Q: The target is a bacterial protein with a muconolactone isomerase domain: MRVMLKATLDTEKGNEAIRGGKMPQIMQEAMEKLKPEAAYFGPAGGRRTCFLVFDMQESSQMPPALEPFFTDLSAEIEVFPIMNSDDLQKGLSQLR

The starting binder is an antibody Fv: VH: QVQLQESGPGLVKPSETLSLTCTVSGGSISGHHWSWIRQPPGKGLEWIGYIYDEEYTNYNPSLKSRVTISVDTSKKQFSLKLSSVTAADTAVYYCARTGQTVFSLFFDIWGQGTMVTVSS VL: QSALTQPASVSGSPGQSITISCTGTSSDVGGLLGVSWYQQHPGKAPKFMIYDVSKRASGVSNRFSGSKSGNTASLTISGLQAEDEADYYCSSLTKSSPLAFGGGTKLTVL

Predicted complex (target, then binder):
């Protein structure tokens, strides 16, 4: 199932990670297990925000994937189902 | 234009401390990562470590016990100290500015390099 | 170790295209970590060429391009010229070291 992970970073922890040169390794470690099909980065609500789209095979994937965001970046996390255009088209074709 | 220049003794005795300084001109030293990199004669490049301002350092695990990198913002300089040197520490030493993106660190500006020989 | 693996040497003729590889692991090059490339002529400091896999440094010719597939990053040089004869190094973050260089590749222009 395709899901979106939205991680909103704590400002001070994000500053520490950038100044320490650690952000790439933190992000790679988190994403290594998710193998996202897409990743986007930008400010949302005035805070550094990461958007990852990945295929969640099992909910047990969440603890190892989310832990770096929690412990290293004190992130606020949202996870929700999402569709690409093919998924949406398939879903709409079933509306009978 | 930002320029980097290494300086220090070209000859160091075994067991002593290698000490080098990099002078930054044409730009700010604050708010950037600064690296030391070395290259033994005829061999490849080896990253030694970096510093961000006065607080954030990171070192190559193979050298960490012997390396100290420091910065003097008023002099626009950052420095390398490598203790307990041996002949294996003979190399050209480079300083470099280290850039950062979300997924990478890279070396966008380099000094010319300085040869340091550890003589037995 | 944390080594990025490069071929020891490659060669090509003027006007040809050549590719230099840099192989890491699924935890670095095969993941999302970016790769940078440096050109070094004999007796000179390395020159910053490519970062974030495929982005050219300012002033670098579009004859130089970078790409990645699987665990391997590639530097491609098109329209090979005599001045391209140099050593080429890749660099990336790795799991075992905050920063690592590949072993280097000597490019010979025949």
């Amino acid at each position: 199932m395709r899901v979106m992970l939205k991680a909103t970073l704590d400002t001070e922890k994000g500053n520490e990670a950038i100044r320490g040169g650690k952000m790439p390794q933190i992000m790679q470690e988190a994403m290594e297990k998710l193998k996202p099909e897409a990743a986007y980065f930008g400010p949302a609500g005035g805070r550094r925000t990461c958007f990852l789209v990945f295929d969640m095979q099992e909910s047990s994937q969440m603890p190892p994937a989310l832990e770096p965001f929690f412990t290293d970046l004190s992130a606020e996390i949202e996870v929700f189902p999402i569709m690409n255009s093919d998924d949406l088209q398939k879903g709409l074709s079933q509306l009978r | 234009q930002v320029q980097l220049q290494e300086s220090g003794p070209g000859l160091v005795k075994p067991s002593e401390t290698l000490s080098l300084t990099c002078t930054v001109s044409g730009g700010s030293i604050s708010g950037h990562h600064w690296s030391w990199i070395r290259q033994p004669p005829g061999k490849g490049l080896e990253w030694i470590g970096y510093i961000y301002d006065e607080e954030y350092t990171n070192y190559n695990p193979s050298l960490k016990s012997r390396v100290t990198i420091s910065v003097d913002t008023s002099k626009k300089q950052f420095s390398l100290k490598l203790s307990s040197v041996t002949a294996a520490d003979t190399a050209v030493y480079y300083c470099a500015r280290t850039g950062q993106t979300v997924f990478s660190l890279f070396f966008d500006i380099w000094g010319q390099g300085t040869m340091v020989t550890v003589s037995s | 170790q944390s080594a990025l693996t490069q071929p020891a040497s490659v060669s090509g003729s003027p006007g040809q295209s050549i590719t230099i590889s840099c192989t890491g692991t699924s935890s670095d090059v095969g993941g999302l970590l970016g790769v940078s490339w440096y050109q070094q002529h004999p007796g000179k400091a390395p020159k910053f060429m490519i970062y974030d896999v495929s982005k050219r440094a300012s002033g670098v010719s579009n004859r130089f391009s970078g790409s990645k597939s699987g665990n391997t990053a590639s530097l491609t040089i098109s329209g090979l010229q005599a001045e391209d004869e140099a050593d080429y190094y890749c660099s990336s973050l790795t799991k075992s070291s905050p920063l690592a260089f590949g072993g280097g590749t000597k490019l010979t222009v025949l």

How does it sit?

A: It sits against a mostly helical stretch of the target, from Glu16 to Glu32. Numbering runs sequentially along each chain, not by an antibody scheme. Heavy-chain His33, Tyr50 and Gln100 hydrogen-bond to the target backbone between Ile18 and Gly21, while heavy-chain Tyr52 and Tyr56 lie against target Arg19. Heavy-chain Phe103 covers the target's hydrophobic Met27, Met31 and Phe41. The light chain meets target Pro24, Gln25, Gln28, Met31 and Glu32. All structures and outcomes here are computed, with no experimental confirmation.

Q: Taking that design as the template, describe the predicted binding consequence of heavy-chain Q100V.

A: Decline. Gln100, in CDR-H3, rests against target Ile18 and hydrogen-bonds to its backbone. Valine is shorter, has no polar group to make that bond, and only grazes Ile18. Heavy-chain Val102 also loses target Phe41.

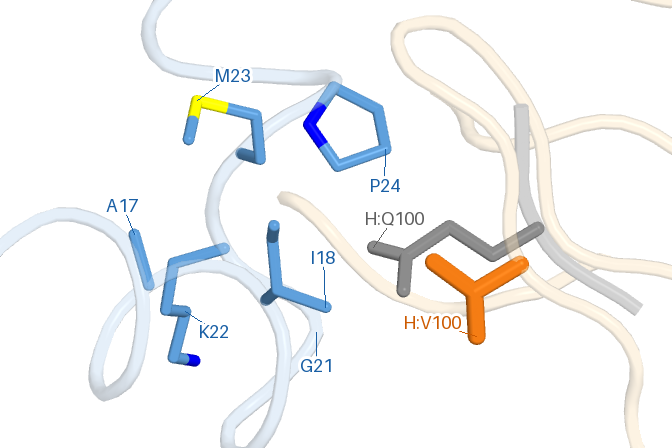
Heavy-chain Q100V near target Ile18 and Pro24, with the old side chain gray, the new one orange and target residues blue. These views use one predicted model apiece and draw its polar contacts as dashes; only those that persist from model to model count as bonds in the text.

Q: Does heavy-chain F103L reduce predicted affinity?

A: No, it seems steady. Leucine covers target Met27, Met31 and Phe41 just as phenylalanine does, suggesting that this patch needs hydrophobic bulk but not necessarily a ring. The template keeps Phe103.

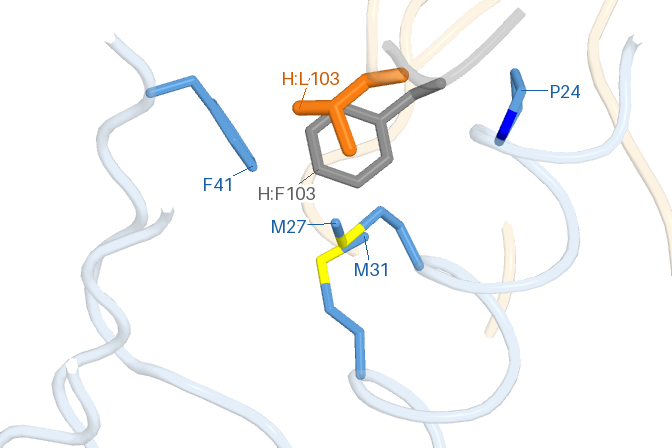
Heavy-chain F103L with target Met27, Met31 and Phe41.

Q: Assess whether heavy-chain N58Q is likely to gain or lose affinity.

A: Likely neither; predicted affinity holds. Asn58, in CDR-H2, only brushes target Lys22. The longer glutamine also reaches target Gly20, but just as lightly, and is not kept.

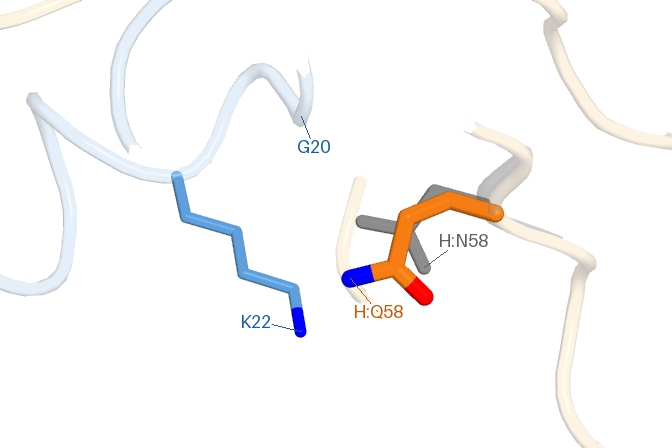
Heavy-chain N58Q with target Gly20 and Lys22.

Q: Say what heavy-chain Y50Q/Y56R does to the interaction.

A: It is predicted to loosen it greatly. Tyr50 hydrogen-bonds to the backbone of target Gly20 and Gly21, and Tyr56 lies over Arg19 and Gly20. With both rings gone, the candidate cannot be placed reliably, so its contacts are unknown. An arginine beside target Arg19 could be repelled, but neither mutation can be blamed alone.

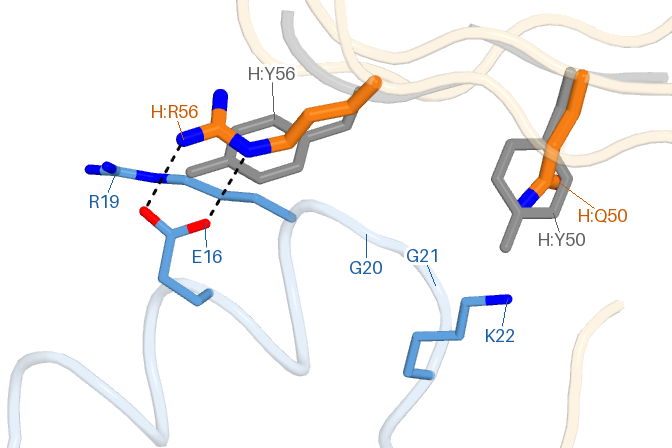
Heavy-chain Y50Q/Y56R with target Glu16, Arg19, Gly20 and Gly21.

Q: How would heavy-chain G99L change the interaction?

A: It would strengthen it, by prediction. Neither glycine nor leucine makes lasting contact with the target from this CDR-H3 position, but neighboring Gln100 gains contact with target Gly21. Leucine may restrict a flexible loop to a useful shape. This candidate becomes the template.

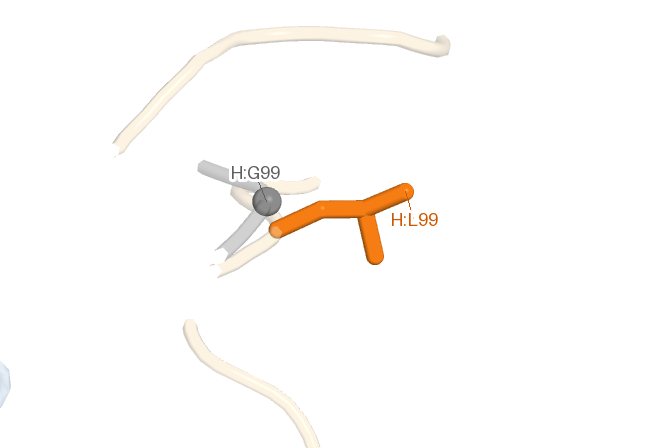
Heavy-chain G99L, with no target residue close enough to draw.

Q: Is heavy-chain Y56G an upgrade?

A: No, a predicted downgrade. Tyrosine lies across target Arg19 and Gly20, whereas glycine hardly reaches Arg19. Losing the ring's surface probably explains the decline.

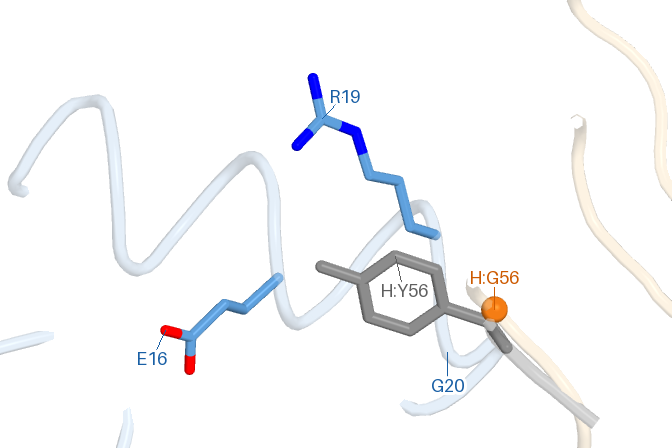
Heavy-chain Y56G with target Glu16, Arg19 and Gly20.

Q: Describe the binding consequence of heavy-chain S104Y.

A: A steep predicted decline. Serine and tyrosine both just skim target Pro24, so the contacts don't explain it. The large ring may be hard to fit into this part of CDR-H3.

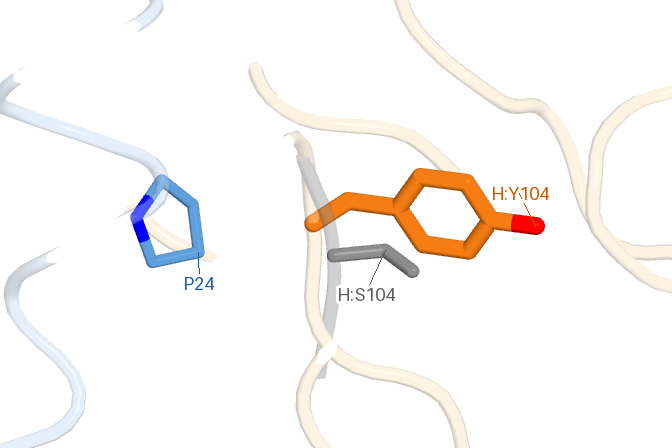
Heavy-chain S104Y with target Pro24.

Q: Does heavy-chain S104R reduce predicted affinity?

A: Yes, it seems to decrease. Arginine adds only a glancing contact with target Gln28 to the one with Pro24. Despite some gains elsewhere, light-chain Leu32 loses target Gln28 and Met31, and light-chain Leu33 loses Pro24. Bulk here may unsettle the light chain's seating.

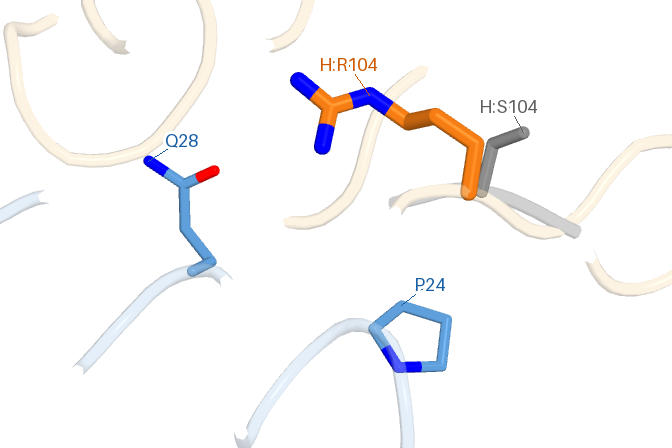
Heavy-chain S104R with target Pro24 and Gln28.

Q: Assess heavy-chain Y56H together with light-chain L33Y: gain or loss?

A: A predicted gain in affinity. Heavy-chain His56 keeps a ring against target Arg19 and Gly20 and adds a hydrogen bond to Glu16. Light-chain Tyr33, in CDR-L1, retains leucine's contacts with target Pro24 and Gln28 and extends to Gln25. Either or both could be responsible, and both enter the template.

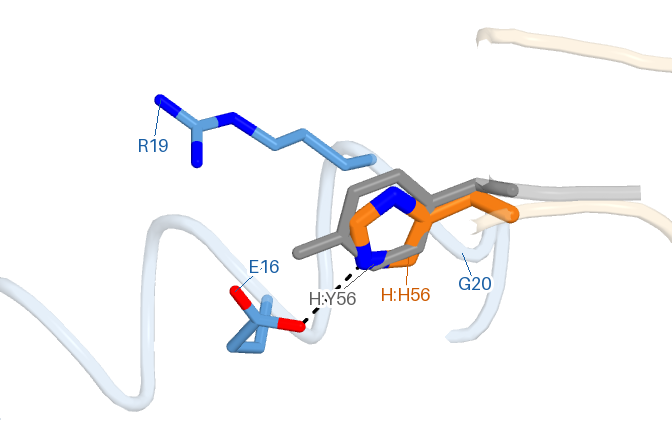
Heavy-chain Y56H with target Glu16, Arg19 and Gly20.

Q: Say what heavy-chain L105Y does to the interaction.

A: It loosens the modelled interaction. Leucine sits lightly by target Gly21 and Pro24, while tyrosine presses against both and hydrogen-bonds to the Ile18 backbone. However, heavy-chain His33 loses its bond to target Gly21, and heavy-chain Tyr50 its bond to Gly20. The new contacts apparently cost more than they bring.

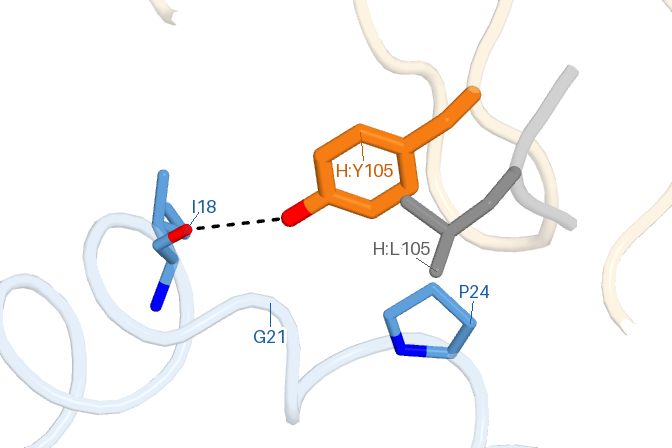
Heavy-chain L105Y with target Ile18, Gly21 and Pro24.

Q: How would heavy-chain Y52S change the interaction?

A: It is expected to weaken it sharply. The CDR-H2 tyrosine lies against target Arg19, which serine scarcely reaches. Heavy-chain Glu54 gains a salt bridge to Arg19, but heavy-chain His33 loses its bond to target Ile18, and heavy-chain Tyr50 lies less snugly on Gly20 and Gly21. The charge pair seems a poor substitute for the ring.

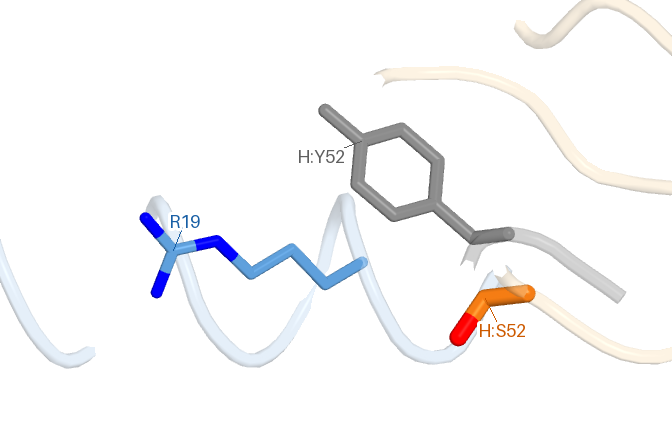
Heavy-chain Y52S with target Arg19.

Q: Is heavy-chain Y52F an upgrade?

A: No, more of a predicted sidegrade. Phenylalanine keeps the contact with target Arg19. Set beside the serine result, this suggests that the ring matters and its hydroxyl is dispensable. Tyr52 stays.

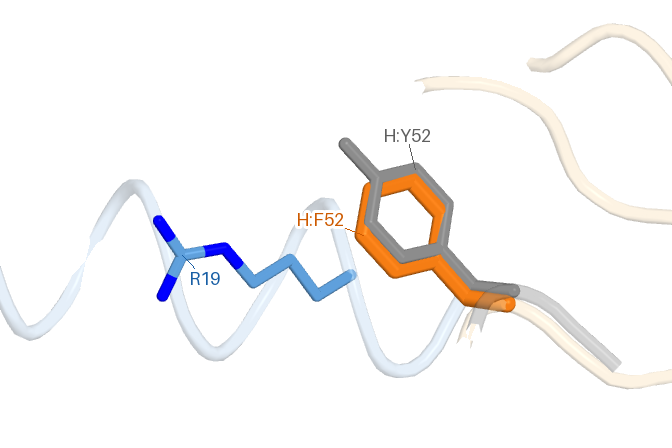
Heavy-chain Y52F with target Arg19.

Q: Describe the predicted binding consequence of heavy-chain F106Y.

A: None. Neither ring has a lasting target contact from this CDR-H3 position, so the added hydroxyl apparently has nothing to contribute. The template is unchanged.

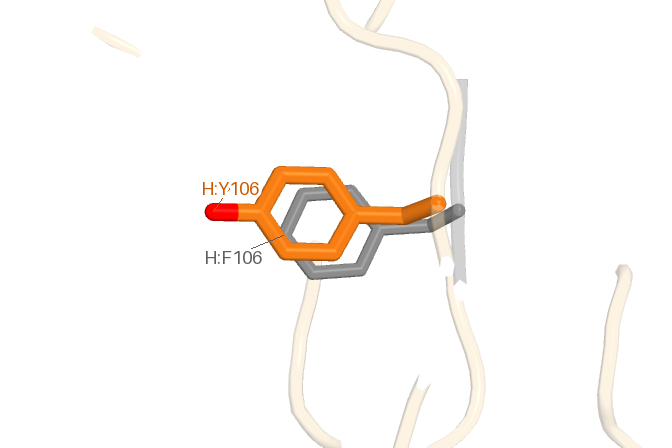
Heavy-chain F106Y, with no target residue near enough to show.

Q: Does heavy-chain S104G reduce predicted affinity?

A: No, it seems to hold. Glycine skims target Pro24 as serine does. Since tyrosine and arginine both fare worse, small size appears to matter more than the hydroxyl. Ser104 stays.

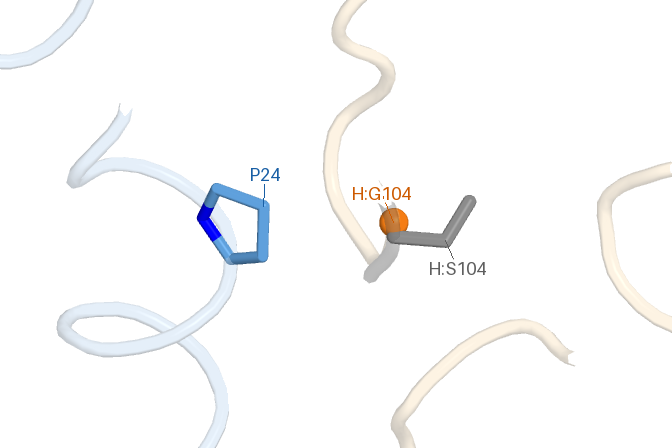
Heavy-chain S104G with target Pro24.

Q: Assess whether heavy-chain H56S/Q100N is likely to gain or lose affinity.

A: It is predicted to lose a great deal. His56 bonds to target Glu16 and covers Arg19 and Gly20, while Gln100 by now bonds to the backbone of both Ile18 and Met23. The candidate has no dependable modelled position on the target. Both shorter side chains may fall short of their partners, but their effects cannot be separated.

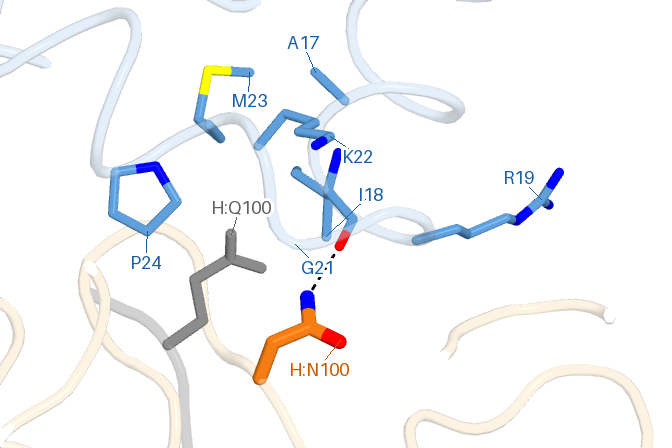
Heavy-chain Q100N with target Ile18, Gly21, Met23 and Pro24.

Q: Say what light-chain G30R does to the interaction.

A: It tightens the predicted interaction. Glycine makes no lasting contact from this CDR-L1 position, whereas arginine lies along target Gln28 and Glu29. Its charge plausibly suits this acidic stretch, though no salt bridge appears. Nearby contacts rearrange: light-chain Ser27 and Leu32 give up backbone bonds to target Gln28, heavy-chain Phe103 gains one, and light-chain Tyr33 takes over target Met31 from Leu32. Arg30 joins the template.

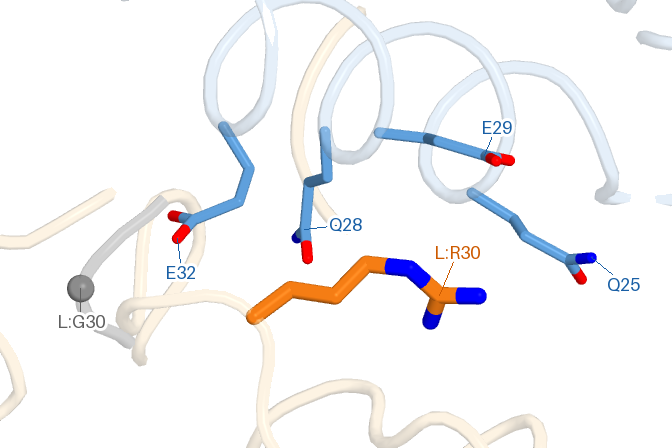
Light-chain G30R with target Gln28, Glu29 and Glu32, the old binder laid onto the new pose.

Q: How would light-chain R30K change the interaction?

A: It likely wouldn't change its predicted strength. Lysine rests against target Glu32 instead of Gln28 and Glu29, so either long, positive side chain seems to serve. The template keeps arginine.

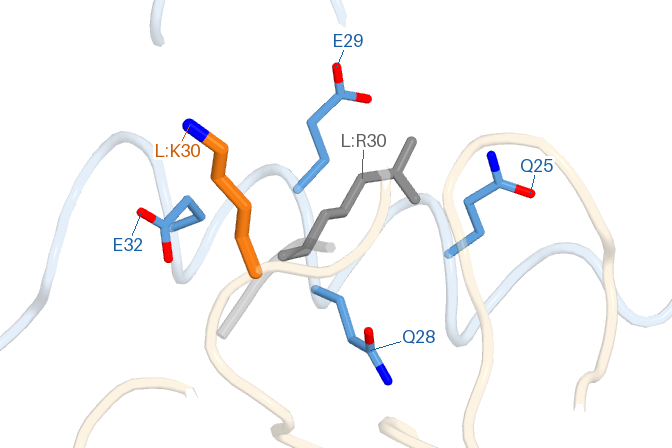
Light-chain R30K with target Gln28, Glu29 and Glu32.

Q: Which design is best overall?

A: The one carrying heavy-chain Y56H/G99L and light-chain G30R/L33Y. It has a confidently modelled interface and is predicted to bind far better than the start: VH: QVQLQESGPGLVKPSETLSLTCTVSGGSISGHHWSWIRQPPGKGLEWIGYIYDEEHTNYNPSLKSRVTISVDTSKKQFSLKLSSVTAADTAVYYCARTLQTVFSLFFDIWGQGTMVTVSS VL: QSALTQPASVSGSPGQSITISCTGTSSDVRGLYGVSWYQQHPGKAPKFMIYDVSKRASGVSNRFSGSKSGNTASLTISGLQAEDEADYYCSSLTKSSPLAFGGGTKLTVL

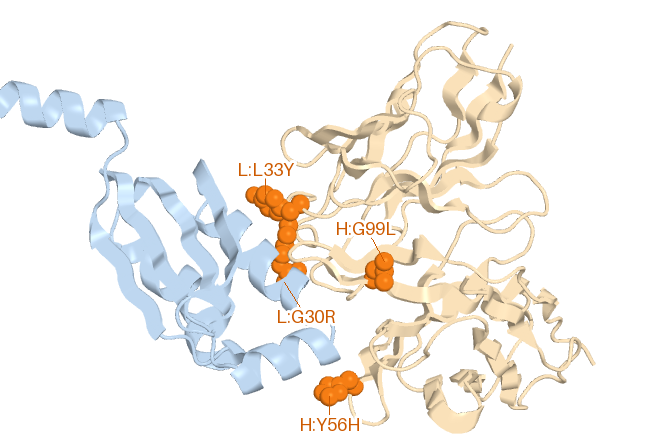
The final complex, with the target pale blue, the binder pale orange and the side chains that differ from the start as orange spheres.

Q: What does this target want from a binder?

A: The predictions favor hydrogen bonds to the target backbone from Ile18 to Met23, supplied by heavy-chain His33, Tyr50 and Gln100. They favor rings against target Arg19: tyrosine or phenylalanine at heavy-chain 52, and a ring at heavy-chain 56, where histidine also reaches Glu16. The target's Met27, Met31 and Phe41 patch takes phenylalanine or leucine at heavy-chain 103, and its Gln28 to Glu32 stretch suits arginine or lysine at light-chain 30. Leucine is preferred to glycine at heavy-chain 99, probably for loop shape. Light-chain Tyr33 fits, though its separate contribution is unknown.

The predictions argue against stripping the rings from heavy-chain 52 or 56, putting valine at heavy-chain 100, adding bulk at heavy-chain 104, or placing tyrosine at heavy-chain 105, where new contacts displace existing bonds to the target backbone.